# Shaping a minibinder against a nitrogen regulatory protein

The target is a nitrogen regulatory protein from Eubacteriales.

Target sequence: MSTIVKREMIFDNIKVESRDKREAIRIISHLCSRHNAAYELRLIDAFRKRELLDSTGFGGGIAMPHARIRGLCDPVFAVVRFAWPVEWEAIDGEPVDLAVVAITPAEPEKNKHLPTLAMLARKLMNDEFVYNLKHCTDKNQLYDYMLREMR

Starting binder sequence: MLTPEEEKELAQELLKLLDEKLREYPPDGKITFFKEMYQAMMADGFTSEELAKFLERVAEIAAKR

Structure prediction before any mutation:
């Protein structure tokens, strides 16, 4: 599976003023769209549609917002550390300070969505992985760690 | 060692247990996220042991409310 961790998809100290997941999803979509307004709107729609089914809160202060987008060749990951916790309606009642974002090709023939979710499930089950993501000192260390772990 | 058929059967039984556990928490009983992840893990060939560890983690998370 071709998975690329990019420095420009690592975000730290992100402020969600309302502390609400709907605003957080809009901000995540803006960050991940990298100045493409049409793509931003597609991401907002896809993330919100997924969240309407139920919360993407994994627990332990982590969310895994994910969306399927037509036209992608490969999955895209983003890591977003929030400056303060955001309410995500997670099963354990804890607000979220870390979002591990997955954007995957929607086309079933590309067969990228389920393997990406499975890989993230394996990583998020690893307590050391979660601890290190939360305790990297800055964006650069976070990127270096993600690059090493997702290789 | 479990046969591939025994692994699949156990994975399905564990999915039923996960579904039952998750129905205890949301007011509307619609927790699809953990089932989505579990089903992705099944499709990616995770062993029943790996799937059981996921179930244990979800139970731990659910107990922390």
């Amino acid at each position: 599976m071709s998975t690329i961790v990019k420095r420009e998809m690592i975000f730290d100290n992100i402020k969600v003023e309302s502390r609400d997941k709907r605003e957080a999803i809009r901000i995540i979509s803006h960050l991940c769209s990298r100045h493409n307004a049409a793509y931003e709107l597609r991401l907002i729609d896809a993330f919100r549609k997924r969240e309407l089914l139920d919360s993407t809160g994994f627990g332990g202060g982590i969310a895994m917002p994910h969306a399927r987008i037509r036209g992608l060749c490969d999955p895209v990951f983003a890591v977003v550390r929030f400056a303060w916790p955001v309410e995500w309606e997670a099963i354990d009642g804890e607000p979220v300070d870390l979002a591990v974002v997955a954007i995957t090709p929607a086309e079933p023939e590309k067969n990228k969505h389920l393997p990406t979710l499975a890989m993230l499930a394996r990583k998020l089950m690893n307590d050391e992985f979660v601890y290190n993501l939360k305790h990297c000192t800055d964006k650069n260390q976070l990127y270096d760690y993600m690059l090493r772990e997702m290789r | 060692m479990l046969t591939p058929e025994e692994e699949k059967e156990l994975a399905q039984e564990l999915l039923k247990l996960l579904d039952e556990k998750l129905r205890e928490y949301p007011p509307d009983g619609k927790i699809t996220f953990f089932k989505e992840m579990y089903q992705a893990m099944m499709a990616d060939g995770f062993t029943s042991e790996e799937l059981a560890k996921f179930l244990e983690r979800v139970a731990e998370i659910a107990a922390k409310r």

All structures and outcomes here are computed predictions, with no binding measured.

## The second helix and its flanking loops

Round 1 changes the binder from F to L at position 33 and D to E at position 44, both in the second helix. F33 lies against target T56, G57, F58, M64 and H66 and makes a backbone hydrogen bond to target D54; binder D44 touches target A118. With these changes, the predicted association improves.

L33 keeps target T56, F58 and M64, the longer E44 adds target P115, and binder I31 takes up a backbone bond to target D54. Either a more compact fit or extra reach could explain the gain. Both changes carry forward into the reference, the best design so far, on which each new variant is built.

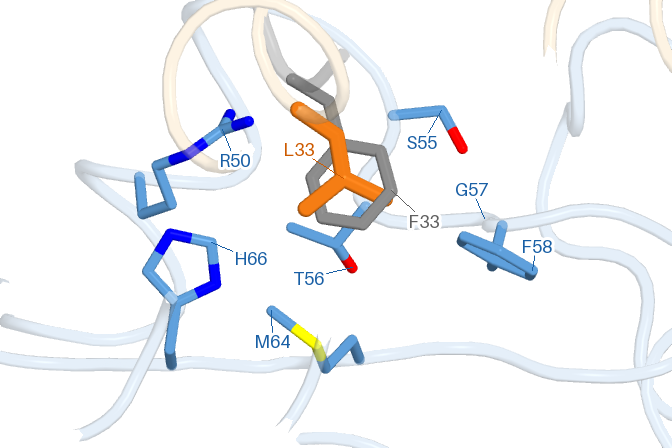
F to L at position 33 near target T56, F58 and M64, with the old side chain gray, the new one orange and the target blue. Each close-up shows one of several predicted models, with close polar atoms joined by dashes; the discussion ignores those that don't recur across predictions.

Round 2 changes K to Q at position 8, I to Y at 31 and F to V at 46. K8 has no stable target contact, I31 bonds to target D54, and F46, in the loop after the second helix, rests on target A118 and R122. This binder is predicted to bind far more weakly than the reference. Y31 adds target I91, but V46 loses A118, suggesting that valine cannot cover the surface the ring does.

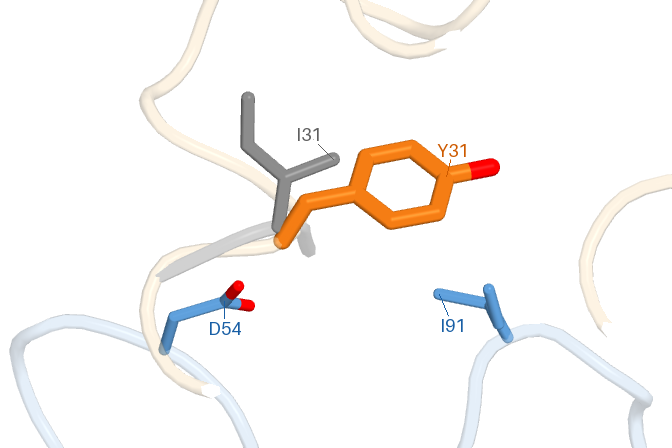
I to Y at position 31, beside target D54 and I91.

Round 3 pairs T to S at position 32 with F to V at 46. T32 touches target R50 and hydrogen-bonds to D54, while F46 covers target A118 and R122. Grafting this pair onto the reference greatly loosens its modelled grip. S32 hydrogen-bonds to both of threonine's partners, so suspicion falls on V46, which again misses target A118.

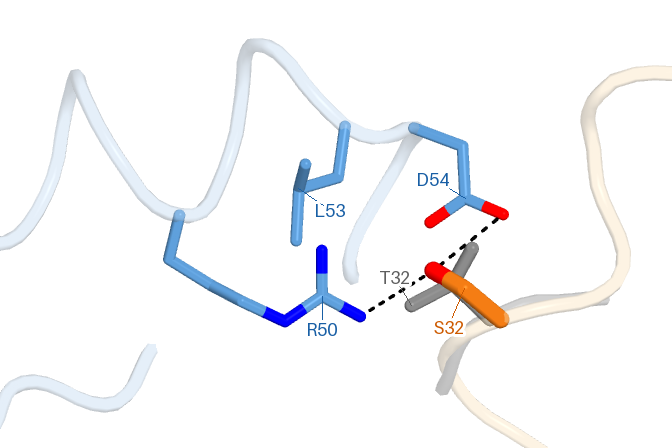
T to S at position 32, beside target R50, L53 and D54.

## Across the binding face

Round 4 changes K to Y at position 30, A to M at 40 and R to H at 57. Loop residue K30 contacts target E89 and I91, and A40 nestles among target L114, L117 and A118. In the third helix, R57 meets target M125 and forms a salt bridge with D127. The changes make for a much worse predicted binder. No reliable pose emerges, so crowding at position 40 and a lost salt bridge are only possibilities.

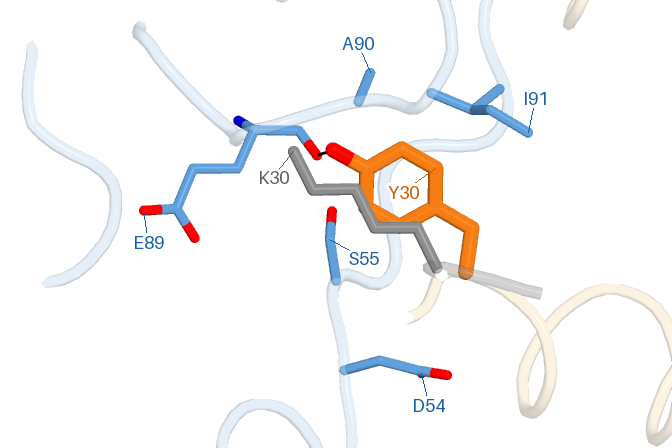
K to Y at position 30, with target D54, E89 and I91.

Round 5 changes E to R at position 36 and M to Y at 37, midway along the second helix. E36 forms a salt bridge with target R50 and a hydrogen bond with H66; M37 lies on target F58, M64 and A121. Against the reference, computed binding is judged far worse. The variant cannot be placed with confidence. Plausibly, arginine repels target R50 and tyrosine is too bulky for the nonpolar site.

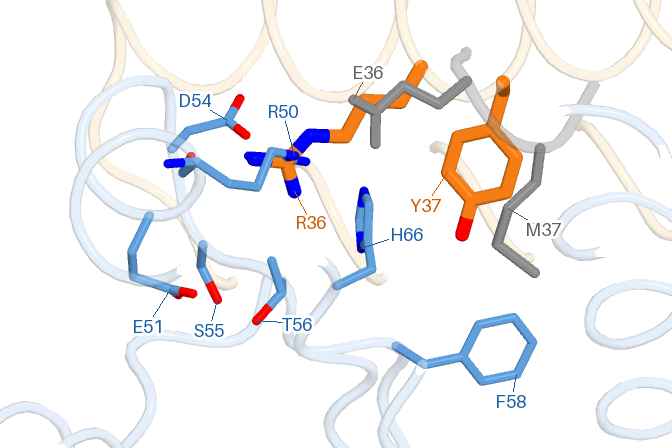
E to R at position 36 and M to Y at 37, overlaid on the reference pose near target R50, F58 and H66.

Round 6 changes G to L at position 29, F to R at 46 and K to Y at 53. G29 has no lasting target contact, F46 lies against target A118 and R122, and K53 grazes target M125. The predicted association deteriorates sharply. The pose is uncertain, but a positive charge beside target R122 or the loss of a flexible loop glycine could be responsible.

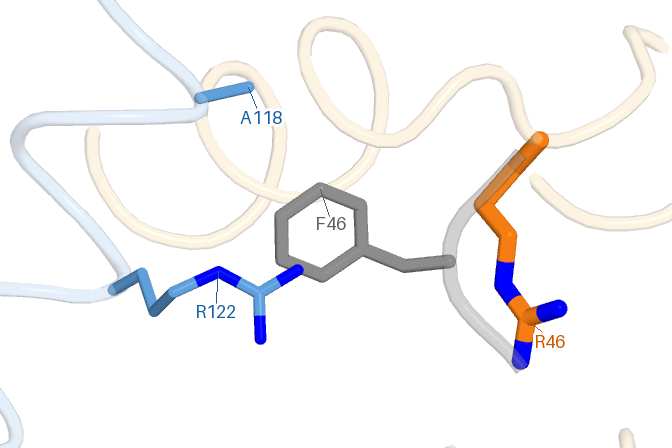
F to R at position 46, overlaid on the reference pose near target A118 and R122.

Round 7 makes loop changes: I to R at position 31, F to I at 46 and R to I at 65. The old residues contact, respectively, target D54, target A118 and R122, and target I91 and D92. This binder is expected to bind much more weakly than the reference. R31 trades target D54 for I91, I65 loses target D92, and I46 only brushes target R122. Being nonpolar may not be enough at position 46.

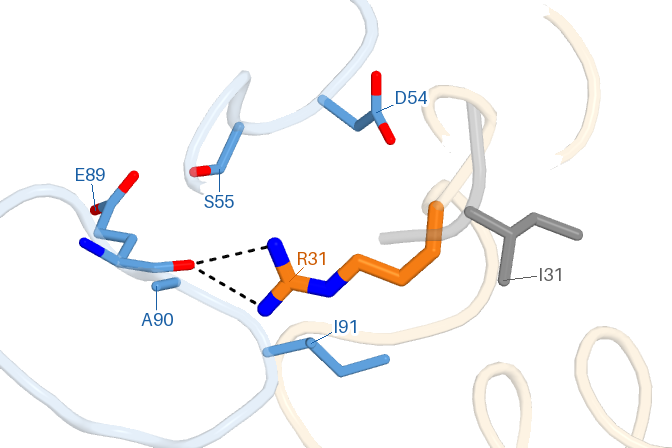
I to R at position 31, near target D54 and I91.

## The nonpolar center and its rim

Round 8 changes L to F at position 22, L to M at 33 and F to Y at 54. L22, in the first helix, skims target I91; L33 sits on target T56, F58 and M64; and F54, in the third helix, meets target M125. Adding these changes to the reference greatly loosens its predicted grip. All those partners remain and F22 engages target I91 more fully, so the contacts do not explain the loss.

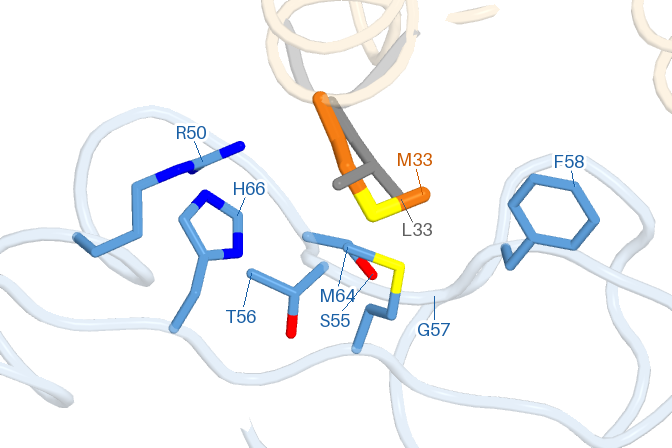
L to M at position 33, among target T56, F58 and M64.

Round 9 changes K to R at position 30 and A to S at 40. K30 touches target E89 and I91, and A40 faces target L114, L117 and A118. The pair makes for a worse binder in the model. R30 preserves lysine's contacts, while S40 hydrogen-bonds to the backbone of target A118 but loses L114. Burying a hydroxyl among leucines may cost more than the bond repays.

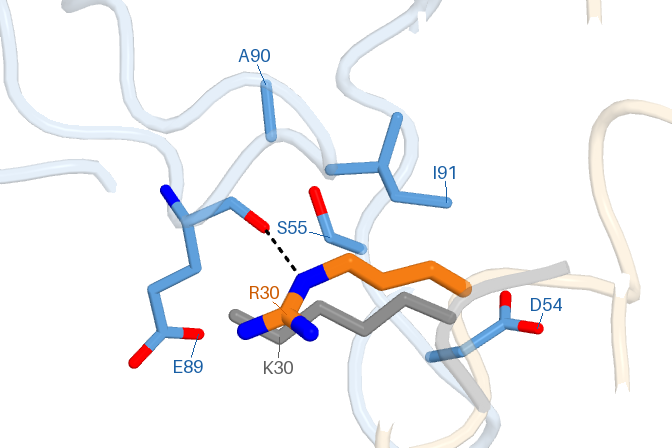
K to R at position 30, beside target E89 and I91.

Round 10 changes L to F at position 33 and E to Y at 44. L33 contacts target T56, F58 and M64, and E44 contacts target P115 and A118. Predicted binding is judged worse than that of the reference. F33 recovers its starting contacts, while Y44 leaves target A118, gains L114 and hydrogen-bonds to N111. Added contacts need not mean a better fit, though either change could be at fault.

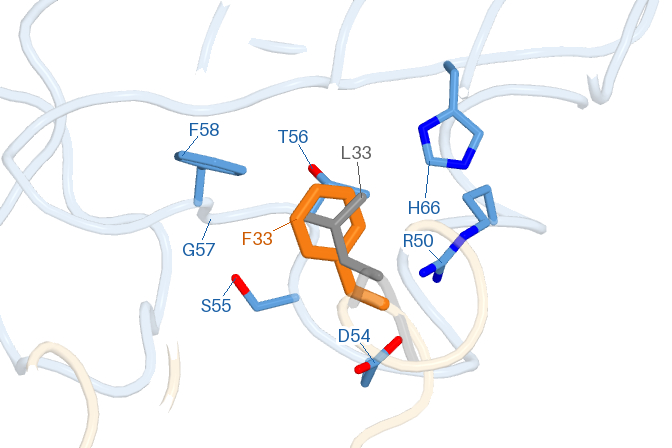
L to F at position 33, near target T56, G57, F58 and H66.

Round 11 changes F to V at position 34 and F to T at 46. F34, in the second helix, spans target F58 and I91, and F46 spans target A118 and R122. With these changes, the modelled association deteriorates. V34 scarcely reaches target I91, and T46 has only a hydrogen bond to target R122. Both smaller side chains probably leave nonpolar surface uncovered.

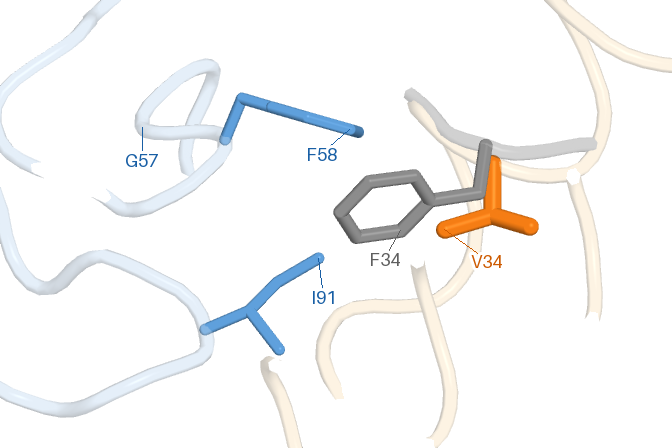
F to V at position 34, near target G57, F58 and I91.

## The second and third helices

Round 12 changes K to G at position 53, in the third helix, and K to F at 64, just beyond it. These lysines lightly touch target M125 and D92, respectively. This binder is predicted to bind more weakly than the reference. Both contacts stay marginal and offer no explanation, though glycine may destabilize the helix.

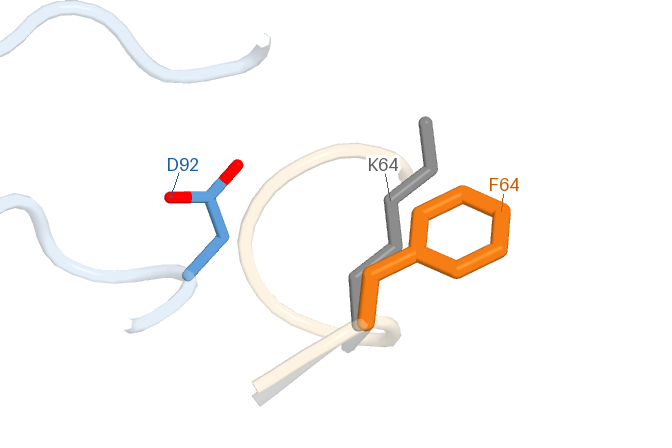
K to F at position 64, beside target D92.

Round 13 changes L to S at position 33 and E to M at 44. L33 rests on target T56, F58 and M64, and E44 on target P115 and A118. Grafting these onto the reference severely loosens its computed grip. No dependable pose results. A small polar serine probably cannot fill the nonpolar site that leucine or phenylalanine occupies, although M44 may contribute.

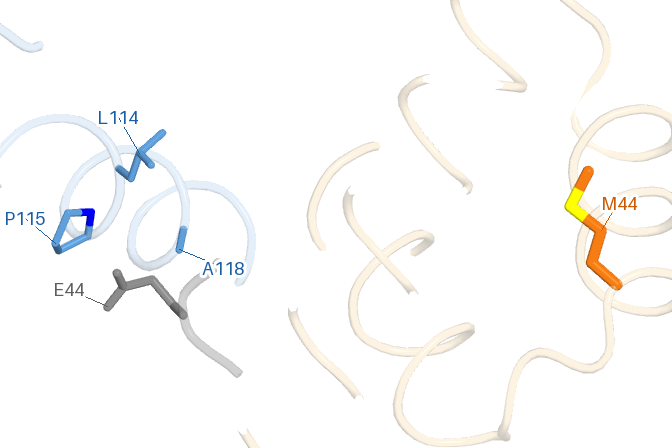
E to M at position 44, overlaid on the reference pose near target L114, P115 and A118.

Round 14 changes E to S at position 36 and I to R at 61. E36 bonds to target R50 and H66, while I61, in the third helix, touches target F58 and D92. The pair makes for a far worse predicted binder. R61 gains a hydrogen bond to the backbone of target F58, but S36 loses both polar partners, and binder L33 slips off target F58. The missing salt bridge is a likely cause, consistent with round 5.

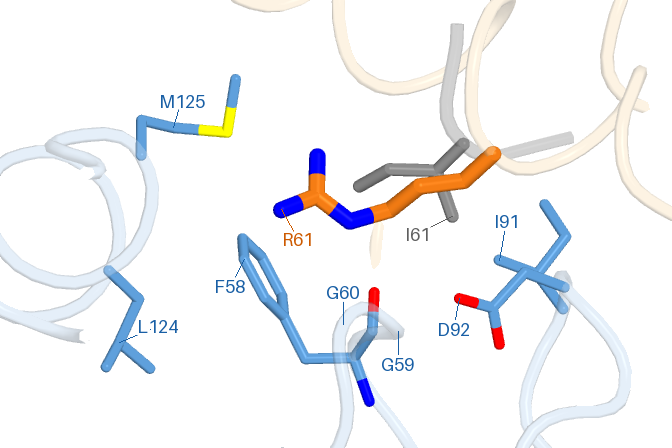
I to R at position 61, near target F58, G59, I91 and D92.

## The loop leading into the second helix

Round 15 changes K to E at position 16, K to R at 30 and E to D at 44. K16 has no persistent target contact, K30 meets target E89 and I91, and E44 meets target P115 and A118. Modelled binding is judged worse than that of the reference. R30 keeps its bond to target E89, but D44 loses target P115 and binder M41 loses target A118. Reach at position 44 may matter, although this round does not isolate it.

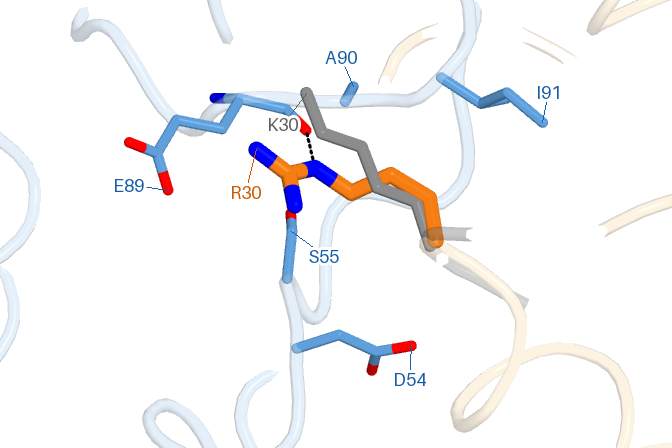
K to R at position 30, with target E89, A90 and I91.

Round 16 changes I to F at position 31, T to S at 32 and M to L at 37. I31 and T32 bond to target D54, T32 also touches target R50, and M37 lies on target F58, M64 and A121. With these changes, the predicted association improves greatly.

F31 keeps its backbone bond and adds target I91. S32 gives up target D54 and hydrogen-bonds to R50, while L37 retains methionine's partners and adds target L117. Closer nonpolar packing plausibly drives the gain, but no single change can claim it. S32 also appears in round 3, showing how one change can accompany opposite outcomes. All three carry forward into the new reference.

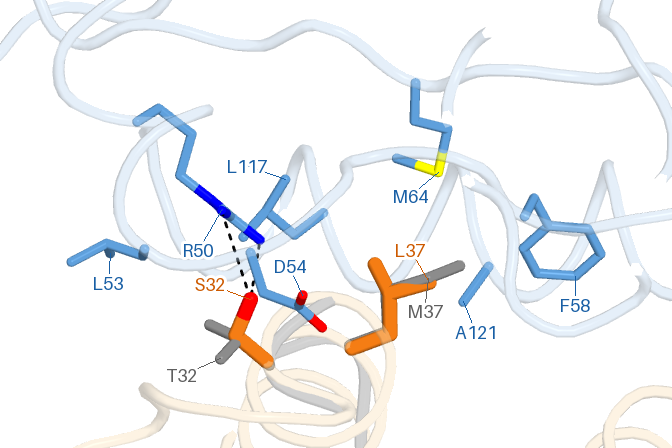
M to L at position 37 and T to S at 32, with target R50, D54, F58, M64, L117 and A121.

## The edge facing target R122 and M125

Round 17 changes F to V at position 46 and K to A at 53. F46 covers target A118 and R122, and K53 just reaches target M125. This binder is expected to bind far more weakly than the reference. A53 keeps a glancing contact, whereas V46 loses target A118 and hardly meets R122, making the missing ring the likelier cause.

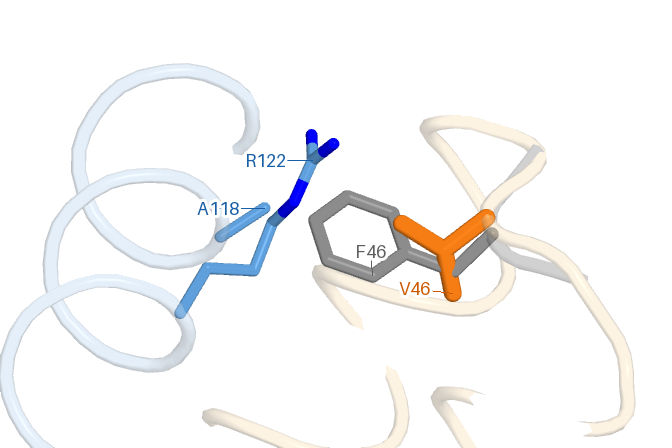
F to V at position 46, beside target A118 and R122.

Round 18 changes K to R at position 30, F to V at 46 and R to K at 57. K30 now only grazes target D54, and F46 rests on target A118 and R122. R57 hydrogen-bonds to the backbone of target M125 and pairs with D127. Adding these changes loosens the reference's predicted grip. R30 stays peripheral, K57 keeps the salt bridge but loses the hydrogen bond, and V46 again withdraws. Either loss may contribute; the contacts do not clearly explain why the decline is milder than in round 17.

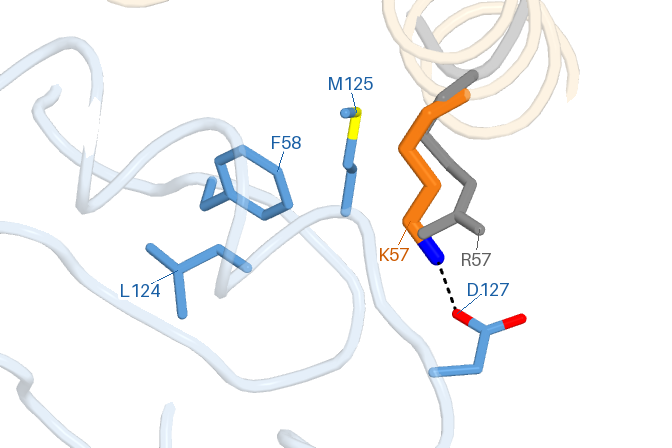
R to K at position 57, near target F58, M125 and D127.

## The whole interface

The best predicted design comes from round 16. It differs from the start by F31, S32, L33, L37 and E44, and its computed binding is far better.

Final binder sequence: MLTPEEEKELAQELLKLLDEKLREYPPDGKFSLFKELYQAMMAEGFTSEELAKFLERVAEIAAKR

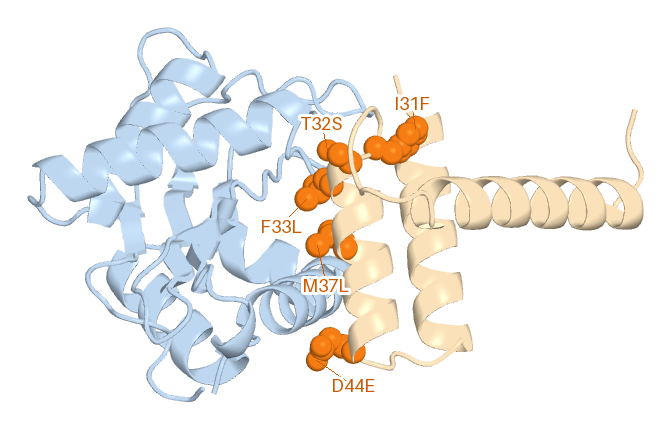
The final complex, with the target pale blue, the binder pale orange and side chains that differ from the start as orange spheres.

The predictions favor a nonpolar face on the binder's second helix: leucines at 33 and 37 against target F58 and M64, a small alanine at 40, and M41 against target A118 and A121. Phenylalanines at 31 and 34 cover target I91, joined by binder I61. Another at 46 covers target A118 and R122; every variant replacing it fares worse, although it is never changed alone.

Around this center, the favored design pairs binder E36 and E50 with target R50 and R122, and binder R57 with target D127. Serine at 32 adds a hydrogen bond, and glutamate at 44 reaches target P115. Allowing for the grouped changes, the predictions argue against shrinking the rings at 34 and 46, putting polar side chains at 33 or 40, adding bulk at 37 or 40, and removing the negative charge at 36.